Client: The target is UPF0250 protein ENJ21_03155 from Gammaproteobacteria. Its site spans strands, helices and loops, and the binder is an antibody Fv.

Target sequence: MRDDKTDNGAPEASDESLMKFPCEFSVKAMGKNEAGFDGLVVELMKAHCEIPEGAVKVRPSANDNYLSVTVTITAESKEQMDKIYQALSDHDKVIMAL

Starting binder: VH: QVQLVQSGAEVKKPGASVKVSCKASGYTFIRYYIHWVRQAPGQGLEWMGWIQPLFGTTNYAQKVQGRVTMTADTSTSTAYMDLRSLRSDDTAVYYCARIAIIGDDTVWGQGTTVTVSS VL: DIVMTQTPLSLSVTPGQPASISCKSSQSLLDKNIKFVLYWYLQKPGQPPQLLIYEETLRASGVPDRFSGSGSGTDFTLKISRVEAEDVGIYYCMQLVRQRLTFGQGTKVEIK

In silico complex, binder last:
């Protein structure tokens, strides 16, 4: 029988208690309002998770110069989420990931 | 309503460490990055890094890489910045901030004065 | 590294007269694939910075319409159409790029 703390880390209890996997989680990425930015975000994330149909929402900023791409996924683990955020943060066209 | 309240002033000797706290209230702590920015006397603003409280992920400015550790305690909605191997040029006011990326919803802490002197 | 260069570093203005502050970023000159966002802050004496302009041109809540931001590429300008006594302080541009922030050196605005 597995231990109640299955990730084998010894983090502060707050990390484990605030996010229980699997869960629905929305990842946001900001970039310039340029053709293909939403596709880029999807490509970067697909390496690490399934992206269901209808998961992607795109919203321009108030002055139309920037896009916020929101991708809603089923997050399976902290390690998966770390890889997703690393992939987004490494790309020159991603100004910020949230 | 949204507030960032920082710990009090610190006086340290060269070679010591300092840990500044930043308690957040009035919003969902884990949904926003916390940035740390410092300002030496008579100098401009210098970004030190950020922490994402949900995952504990950090990004540090090159100048402080290797000497800084940023942490977050999500049970108390408190971010921490720990700066080690202090030097006299680390004397500054240290701010935490929730900086809006899209929009204008930005909040700054009141600042914490850290003095490093022999 | 990205450098944000502000000019002038100091500005003395007769009340009611305009002021203009320039901010130049080194980033776009080096790599056109790297994208960024620009902001302006005012820091009054003894206070934390306060946001004036976000996303290059948009005024933050409560900021008077005498403040305006403009520019594109690497060159950005903050204008104050009529400087008032309450506008005294140090103005900073700030760039967000690849999840990192960089401030300009600051421009001190005084009333003469």
């Amino acid at each position: 029988m597995r231990d109640d703390k299955t990730d084998n880390g010894a983090p502060e209890a707050s990390d484990e208690s605030l996010m229980k996997f699997p869960c629905e989680f929305s990842v946001k990425a900001m970039g310039k309002n340029e053709a293909g930015f939403d596709g880029l975000v999807v490509e970067l994330m697909k390496a690490h998770c399934e992206i269901p149909e209808g998961a992607v929402k795109v919203r321009p900023s108030a002055n139309d110069n920037y896009l916020s791409v929101t991708v809603t996924i089923t997050a399976e683990s902290k390690e998966q989420m770390d890889k997703i955020y690393q992939a987004l943060s490494d790309h020159d066209k991603v100004i910020m990931a949230l | 309503q949204v507030q960032l309240v920082q710990s009090g002033a610190e006086v340290k000797k060269p070679g010591a460490s300092v840990k500044v706290s930043c308690k957040a209230s009035g919003y969902t702590f884990i949904r926003y990055y916390i940035h740390w920015v410092r300002q030496a006397p008579g100098q401009g603003l210098e970004w030190m890094g950020w922490i994402q409280p949900l995952f504990g992920t950090t990004n540090y400015a090159q100048k402080v890489q290797g000497r800084v550790t940023m942490t977050a305690d999500t049970s108390t909605s408190t971010a921490y910045m720990d700066l080690r191997s202090l030097r006299s040029d680390d004397t500054a006011v240290y701010y935490c901030a929730r900086i809006a990326i899209i929009g204008d919803d930005t909040v700054w802490g009141q600042g914490t004065t850290v003095t490093v002197s022999s | 590294d990205i450098v944000m260069t502000q000019t002038p570093l100091s500005l003395s203005v007769t009340p009611g007269q305009p002021a203009s502050i320039s901010c130049k970023s080194s980033q776009s000159l080096l790599d056109k694939n790297i994208k960024f966002v620009l902001y302006w802050y005012l820091q009054k004496p003894g206070q934390p910075p306060q946001l004036l302009i976000y996303e290059e041109t948009l005024r933050a809540s409560g900021v008077p319409d005498r403040f305006s931001g403009s520019g594109s590429g690497t060159d950005f300008t903050l204008k104050i159409s009529r400087v008032e006594a309450e506008d005294v302080g140090i103005y900073y541009c700030m760039q967000l790029v690849r999840q990192r922030l960089t401030f300009g050196q600051g421009t001190k605005v005084e009333i003469k």

Consultant: All structures and binding effects here are computed predictions, not measurements. Binder residues carry HC for heavy chain or LC for light chain; unprefixed residues are the target's. Numbering runs sequentially along each chain. Each step modifies the current lead, the best design so far, and is compared with it.

Client: LC Ile34 rests against target Asp92. Is binding lost with LC I34T?

Consultant: Yes, predicted binding declines. Threonine only grazes Asp92, and LC Glu55 loses a backbone hydrogen bond with Asn63. The smaller side chain probably packs less well.

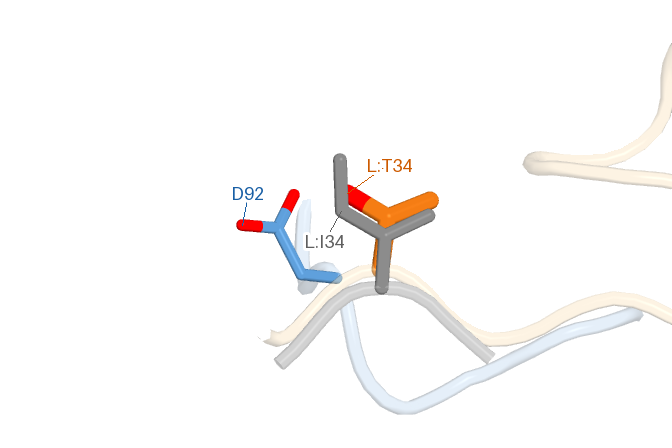
LC I34T beside Asp92, with the old side chain gray, the new one orange and target residues blue. Throughout, dashed lines are the polar contacts of just the one model drawn; only those that persist from model to model count as bonds in the text.

Client: LC Arg98 forms a salt bridge with Asp92. Explain what LC R98N does to binding.

Consultant: It impairs predicted binding. No reliable pose emerges, but neutral asparagine cannot preserve the charge pair, which may explain the decline.

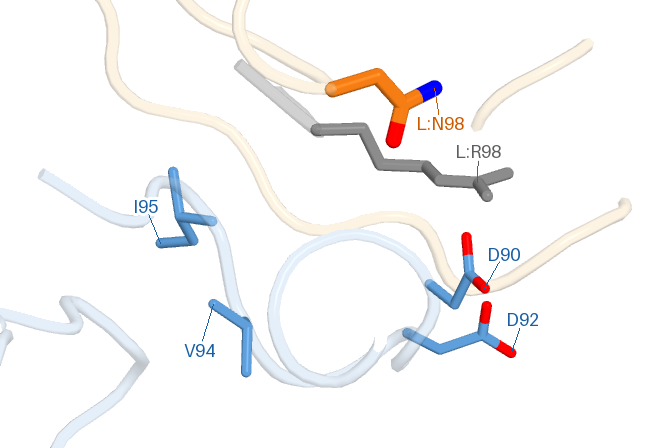
LC R98N with target Asp90, Asp92 and Ile95.

Client: HC Ile30 has no consistent contact, while LC Ile34 touches Asp92. Is HC I30L/LC I34T stronger or weaker than the current lead?

Consultant: Much weaker in the prediction, with an uncertain pose. LC I34T is already unfavorable alone; the contacts don't explain the further drop.

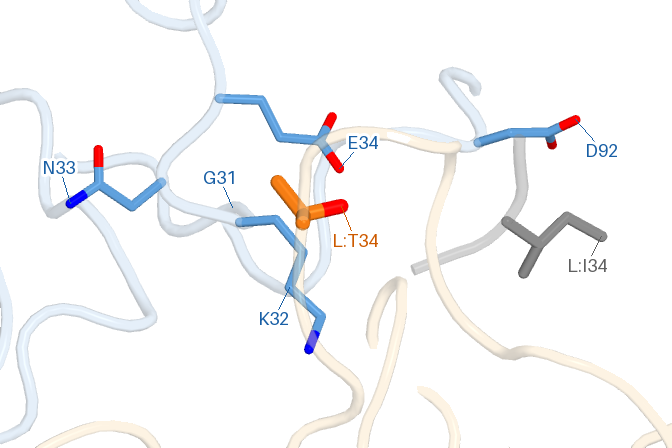
LC I34T overlaid on the earlier pose, near target Lys32, Glu34 and Asp92.

Client: LC Phe36 hydrogen-bonds to Tyr66 through its backbone. Is binding lost with LC F36N?

Consultant: No, predicted binding improves, and this becomes the current lead. The backbone bond survives as the pose shifts. LC Gln99 gains a hydrogen bond to Ile95's backbone, while HC Thr74 leaves Leu18 and LC Lys35 loses its backbone bond with Asp92. Removing the ring may let the loop settle better.

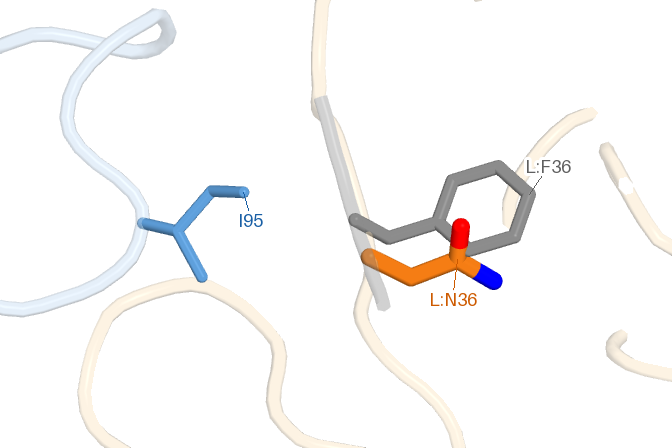
LC F36N with target Ile95.

Client: LC Glu55 touches Met30 and Tyr66 and makes a backbone hydrogen bond with Asn63; LC Arg98 pairs with Asp92. What does LC E55P/LC R98N do?

Consultant: It severely impairs predicted binding, leaving no dependable pose. Proline may distort the loop, compounding the missing salt bridge.

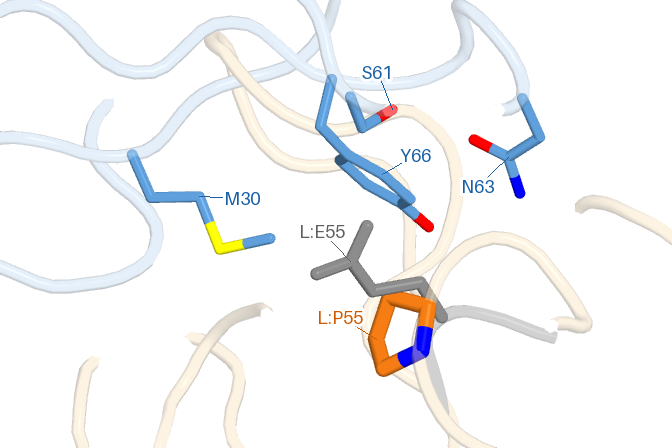
LC E55P overlaid on the earlier pose, near target Met30, Asn63 and Tyr66.

Client: HC Gln52 lacks a stable contact. Does HC Q52R make a stronger or weaker binder?

Consultant: Neither; it is predicted to bind about equally, so it isn't kept. Arginine reaches Tyr85 and LC Lys35 gains contacts with Asp92 and Lys93, but HC Leu54 leaves Met19. These changes may offset each other.

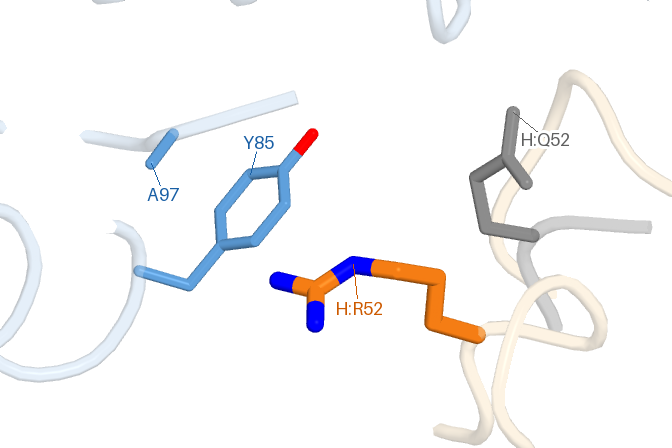
HC Q52R with target Tyr85 and Ala97.

Client: Is binding lost with LC R98F, which replaces the arginine paired with Asp92?

Consultant: Yes, predicted binding falls sharply, and the pose is unresolved. An aromatic ring apparently cannot substitute for positive charge beside this carboxylate.

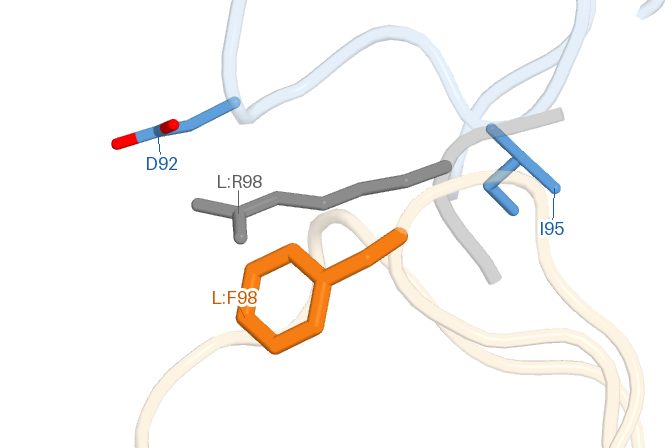
LC R98F with target Asp92 and Ile95.

Client: LC Val37 touches Met30, Tyr66 and Ile95. LC Gln99 touches Ser89 and Met96 and hydrogen-bonds to the Ile95 and Ala97 backbone. Explain the effect of LC V37F/LC Q99W.

Consultant: It greatly weakens predicted binding, with no trustworthy pose. Either larger side chain could crowd this closely fitted strand.

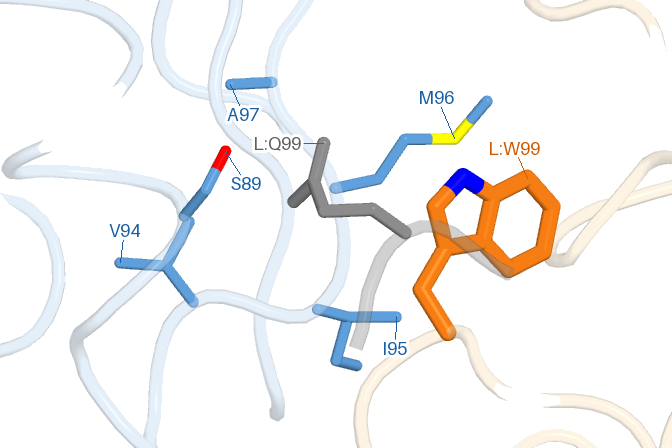
LC Q99W with target Ser89, Ile95, Met96 and Ala97.

Client: HC Phe55 contacts Met19, Phe21, Phe25 and Met81; HC Ile101 contacts Met96 and Leu98. Is HC F55Y/HC I101K stronger or weaker?

Consultant: Far weaker as modelled, and its placement is uncertain. Burying a hydroxyl or a charge among nonpolar residues is probably costly, though their effects aren't separated.

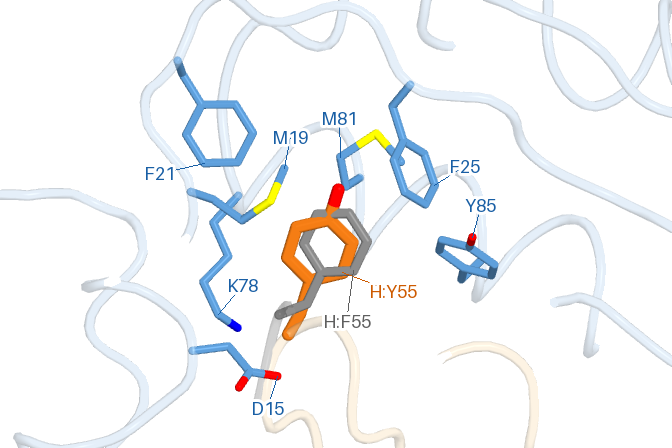
HC F55Y with target Met19, Phe21, Phe25 and Met81.

Client: HC Leu54 lies against Met19 and Phe25, and LC Arg98 pairs with Asp92. Is binding lost with HC L54Y/LC R98L?

Consultant: Yes, predicted binding drops steeply. In a shifted pose, tyrosine keeps only Met19, leucine finds no lasting partner, and LC Ile34 leaves Asp92. Lost packing and lost charge pairing may both contribute.

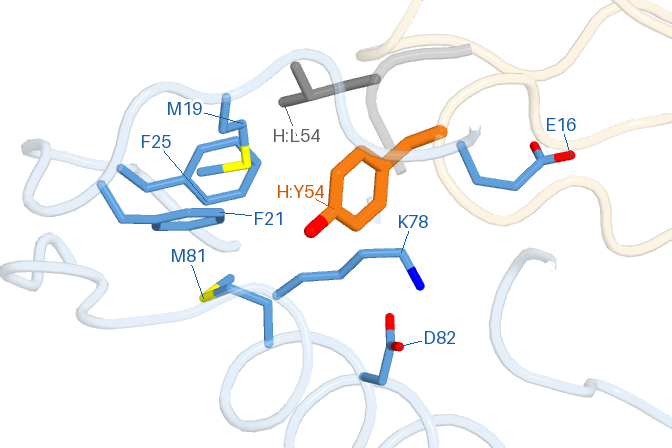
HC L54Y with target Met19, Phe21 and Phe25.

Client: HC Ile102 touches Lys28, Met30 and Leu98; LC Leu96 touches Ile95 and Met96. What does HC I102N/LC L96F do?

Consultant: It strongly impairs predicted binding, and no clear pose results. Asparagine may sacrifice hydrophobic packing, while phenylalanine may be too bulky.

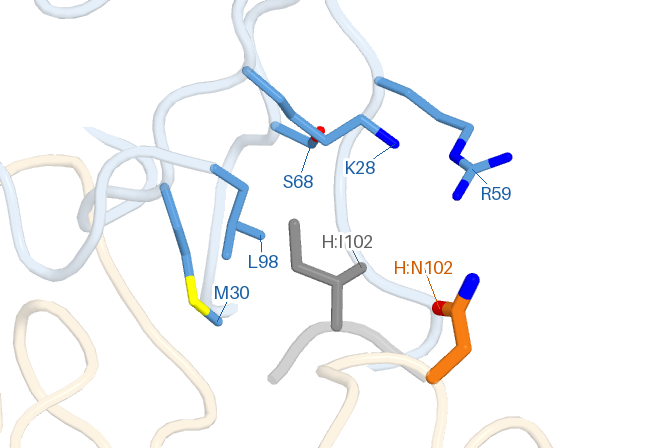
HC I102N overlaid on the earlier pose, near target Lys28, Met30 and Leu98.

Client: LC Gln99 meets Ser89, Met96 and the backbone of Ile95 and Ala97. Is LC Q99L stronger or weaker?

Consultant: Much weaker by prediction, without a settled pose. Leucine is similar in size but its side chain cannot hydrogen-bond, suggesting that glutamine's amide matters.

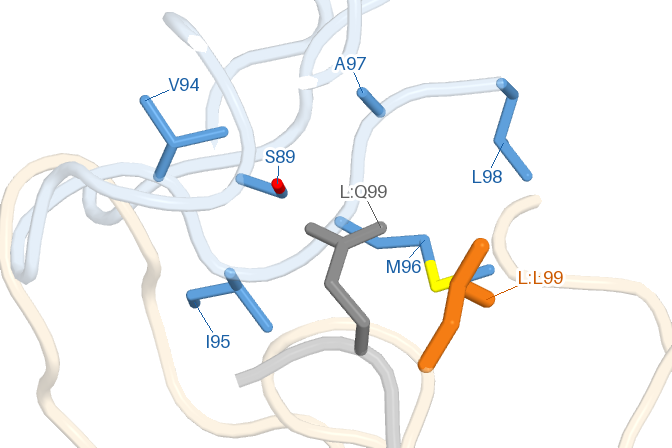
LC Q99L overlaid on the earlier pose, near target Ser89, Ile95 and Ala97.

Client: HC Leu54 contacts Met19 and Phe25; LC Glu55 contacts Met30, Asn63 and Tyr66. Is binding lost with HC L54Y/LC E55N?

Consultant: Yes, computed binding declines greatly, and the pose is unreliable. Tyrosine might fit poorly, or the shorter asparagine might lose packing; neither is tested alone.

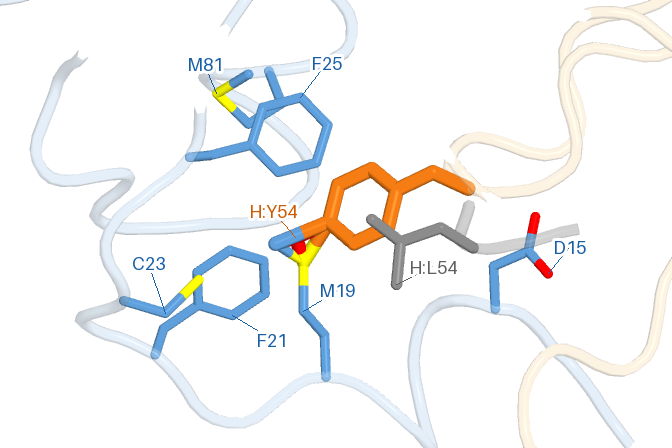
HC L54Y with target Met19, Phe25 and Met81.

Client: HC Phe55 sits among Met19, Phe21, Phe25 and Met81, and HC Ile101 against Met96 and Leu98. Explain what HC F55L/HC I101V does.

Consultant: It enhances predicted binding, and both substitutions join the current lead. The pose shifts, leucine meets Met81 and Tyr85, and valine adds Met30 to Met96 and Leu98. Smaller hydrophobic side chains may seat better, though the credit belongs to the pair.

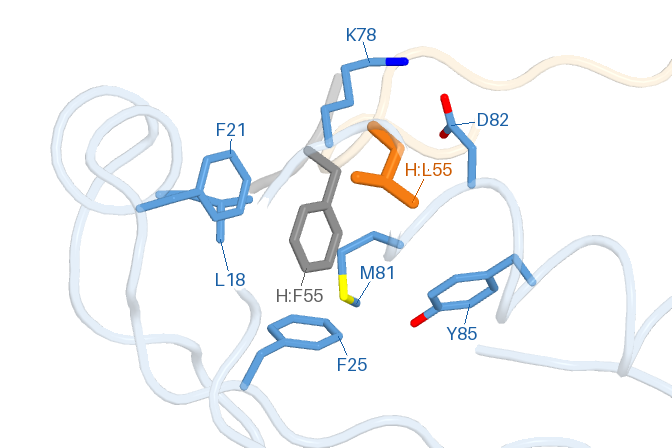
HC F55L with target Phe25, Met81 and Tyr85.

Client: HC Tyr33 touches Met96 and Leu98 and hydrogen-bonds to Ala97's backbone; HC Gln52 now touches Tyr85. Is HC Y33N/HC Q52R stronger or weaker?

Consultant: Stronger as predicted, so both carry forward. In a shifted pose, asparagine retains Met96 and Leu98, while arginine lies against Tyr85 and takes over the Ala97 bond. LC Asp31 no longer sits near the like-charged Asp92, although LC Asn33 loses Lys93. Since HC Q52R alone makes little difference in an earlier lead, the substitutions may cooperate.

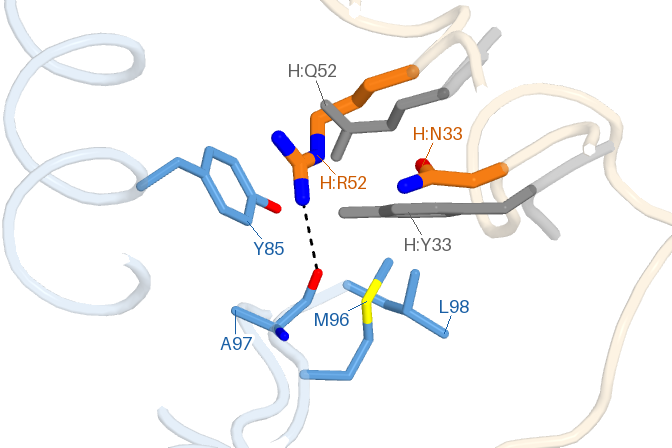
HC Y33N/HC Q52R with target Tyr85, Met96, Ala97 and Leu98.

Client: HC Tyr32 only brushes Leu98. Is binding lost with HC Y32F?

Consultant: Yes, predicted binding falls substantially. Phenylalanine brushes Leu98 too, so the contacts don't explain why the hydroxyl matters.

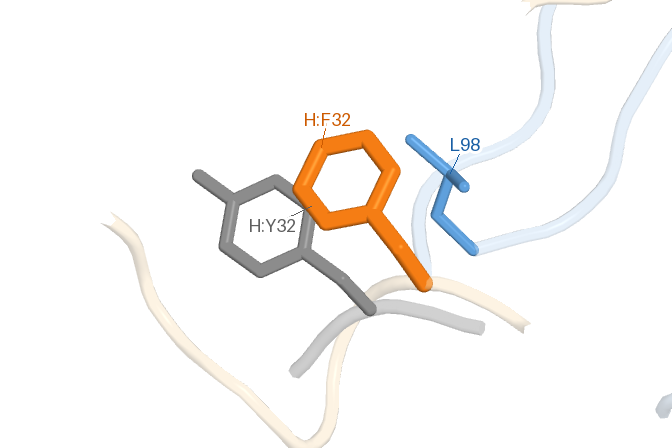
HC Y32F with target Leu98.

Client: HC Leu55 nestles against Lys78, Met81 and Tyr85. What does HC L55E do?

Consultant: It severely impairs predicted binding. Glutamate keeps Tyr85 but approaches Asp82, probably trading hydrophobic packing for repulsion. The pose shifts, with HC Ile102 leaving Ser68 and HC Thr28 gaining a hydrogen bond to Asp15.

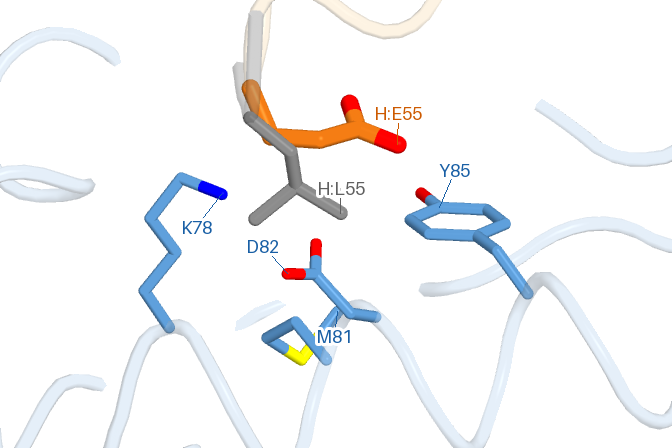
HC L55E with target Lys78, Met81, Asp82 and Tyr85.

Client: HC Leu55 contacts Lys78, Met81 and Tyr85, and LC Arg98 pairs with Asp92. Is HC L55Y/LC R98Y stronger or weaker?

Consultant: Far weaker in the prediction. HC Tyr55 touches Met19, Lys78 and Met81, while LC Tyr98 meets Asp92 without a salt bridge. The shifted pose separates HC Asn33 from Met96 and HC Ile102 from Ser68. Extra bulk and lost charge may both matter.

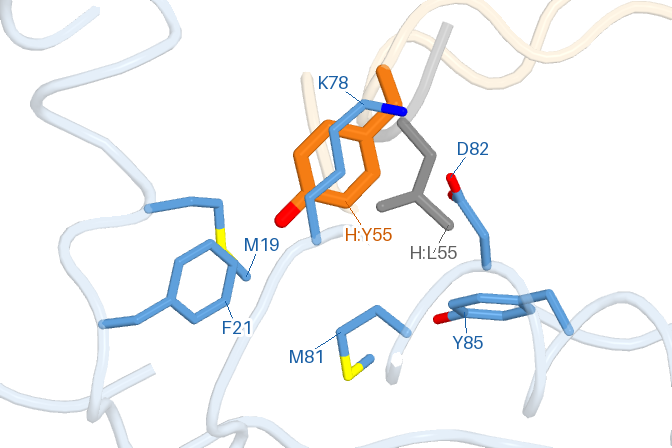
HC L55Y with target Met19, Lys78, Met81 and Tyr85.

Client: Which design is best overall?

Consultant: The one carrying HC Y33N/HC Q52R/HC F55L/HC I101V/LC F36N. It is predicted to bind far better than the start, with a confidently modelled interface.

Its sequence: VH: QVQLVQSGAEVKKPGASVKVSCKASGYTFIRYNIHWVRQAPGQGLEWMGWIRPLLGTTNYAQKVQGRVTMTADTSTSTAYMDLRSLRSDDTAVYYCARIAVIGDDTVWGQGTTVTVSS VL: DIVMTQTPLSLSVTPGQPASISCKSSQSLLDKNIKNVLYWYLQKPGQPPQLLIYEETLRASGVPDRFSGSGSGTDFTLKISRVEAEDVGIYYCMQLVRQRLTFGQGTKVEIK

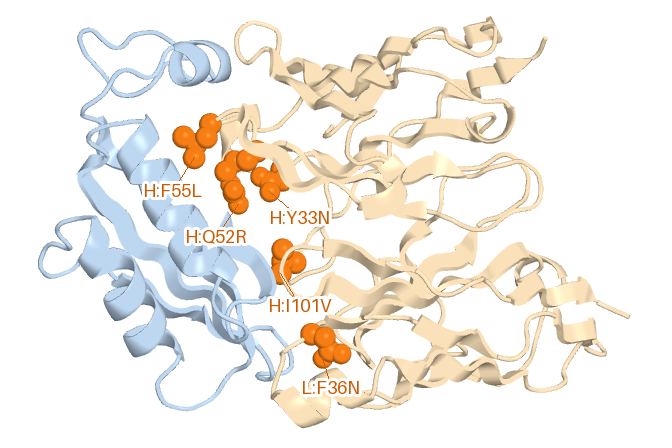
The final complex, with the target pale blue, the binder pale orange and side chains differing from the start as orange spheres.

Client: What does this target want from a binder?

Consultant: The predictions favor compact hydrophobic side chains over target Met30, Ile95 and Met96, supplied by HC Val101, HC Ile102, LC Val37 and LC Leu96. HC Leu54 likewise covers Met19 and Phe25, and HC Leu55 covers Met81 and Tyr85.

They also favor specific polar partners: positive LC Arg98 for Asp92, LC Gln99's amide beside the strand backbone, and HC Arg52, together with HC Asn33, for Tyr85 and Ala97. Asparagine is preferred to phenylalanine at LC 36, and tyrosine to phenylalanine at HC 32.

They disfavor removing LC Arg98's charge, putting an acid beside Asp82, making LC Gln99 nonpolar, or shrinking LC Ile34 to threonine. Paired substitutions also suggest avoiding larger rings or polar groups at the hydrophobic contacts.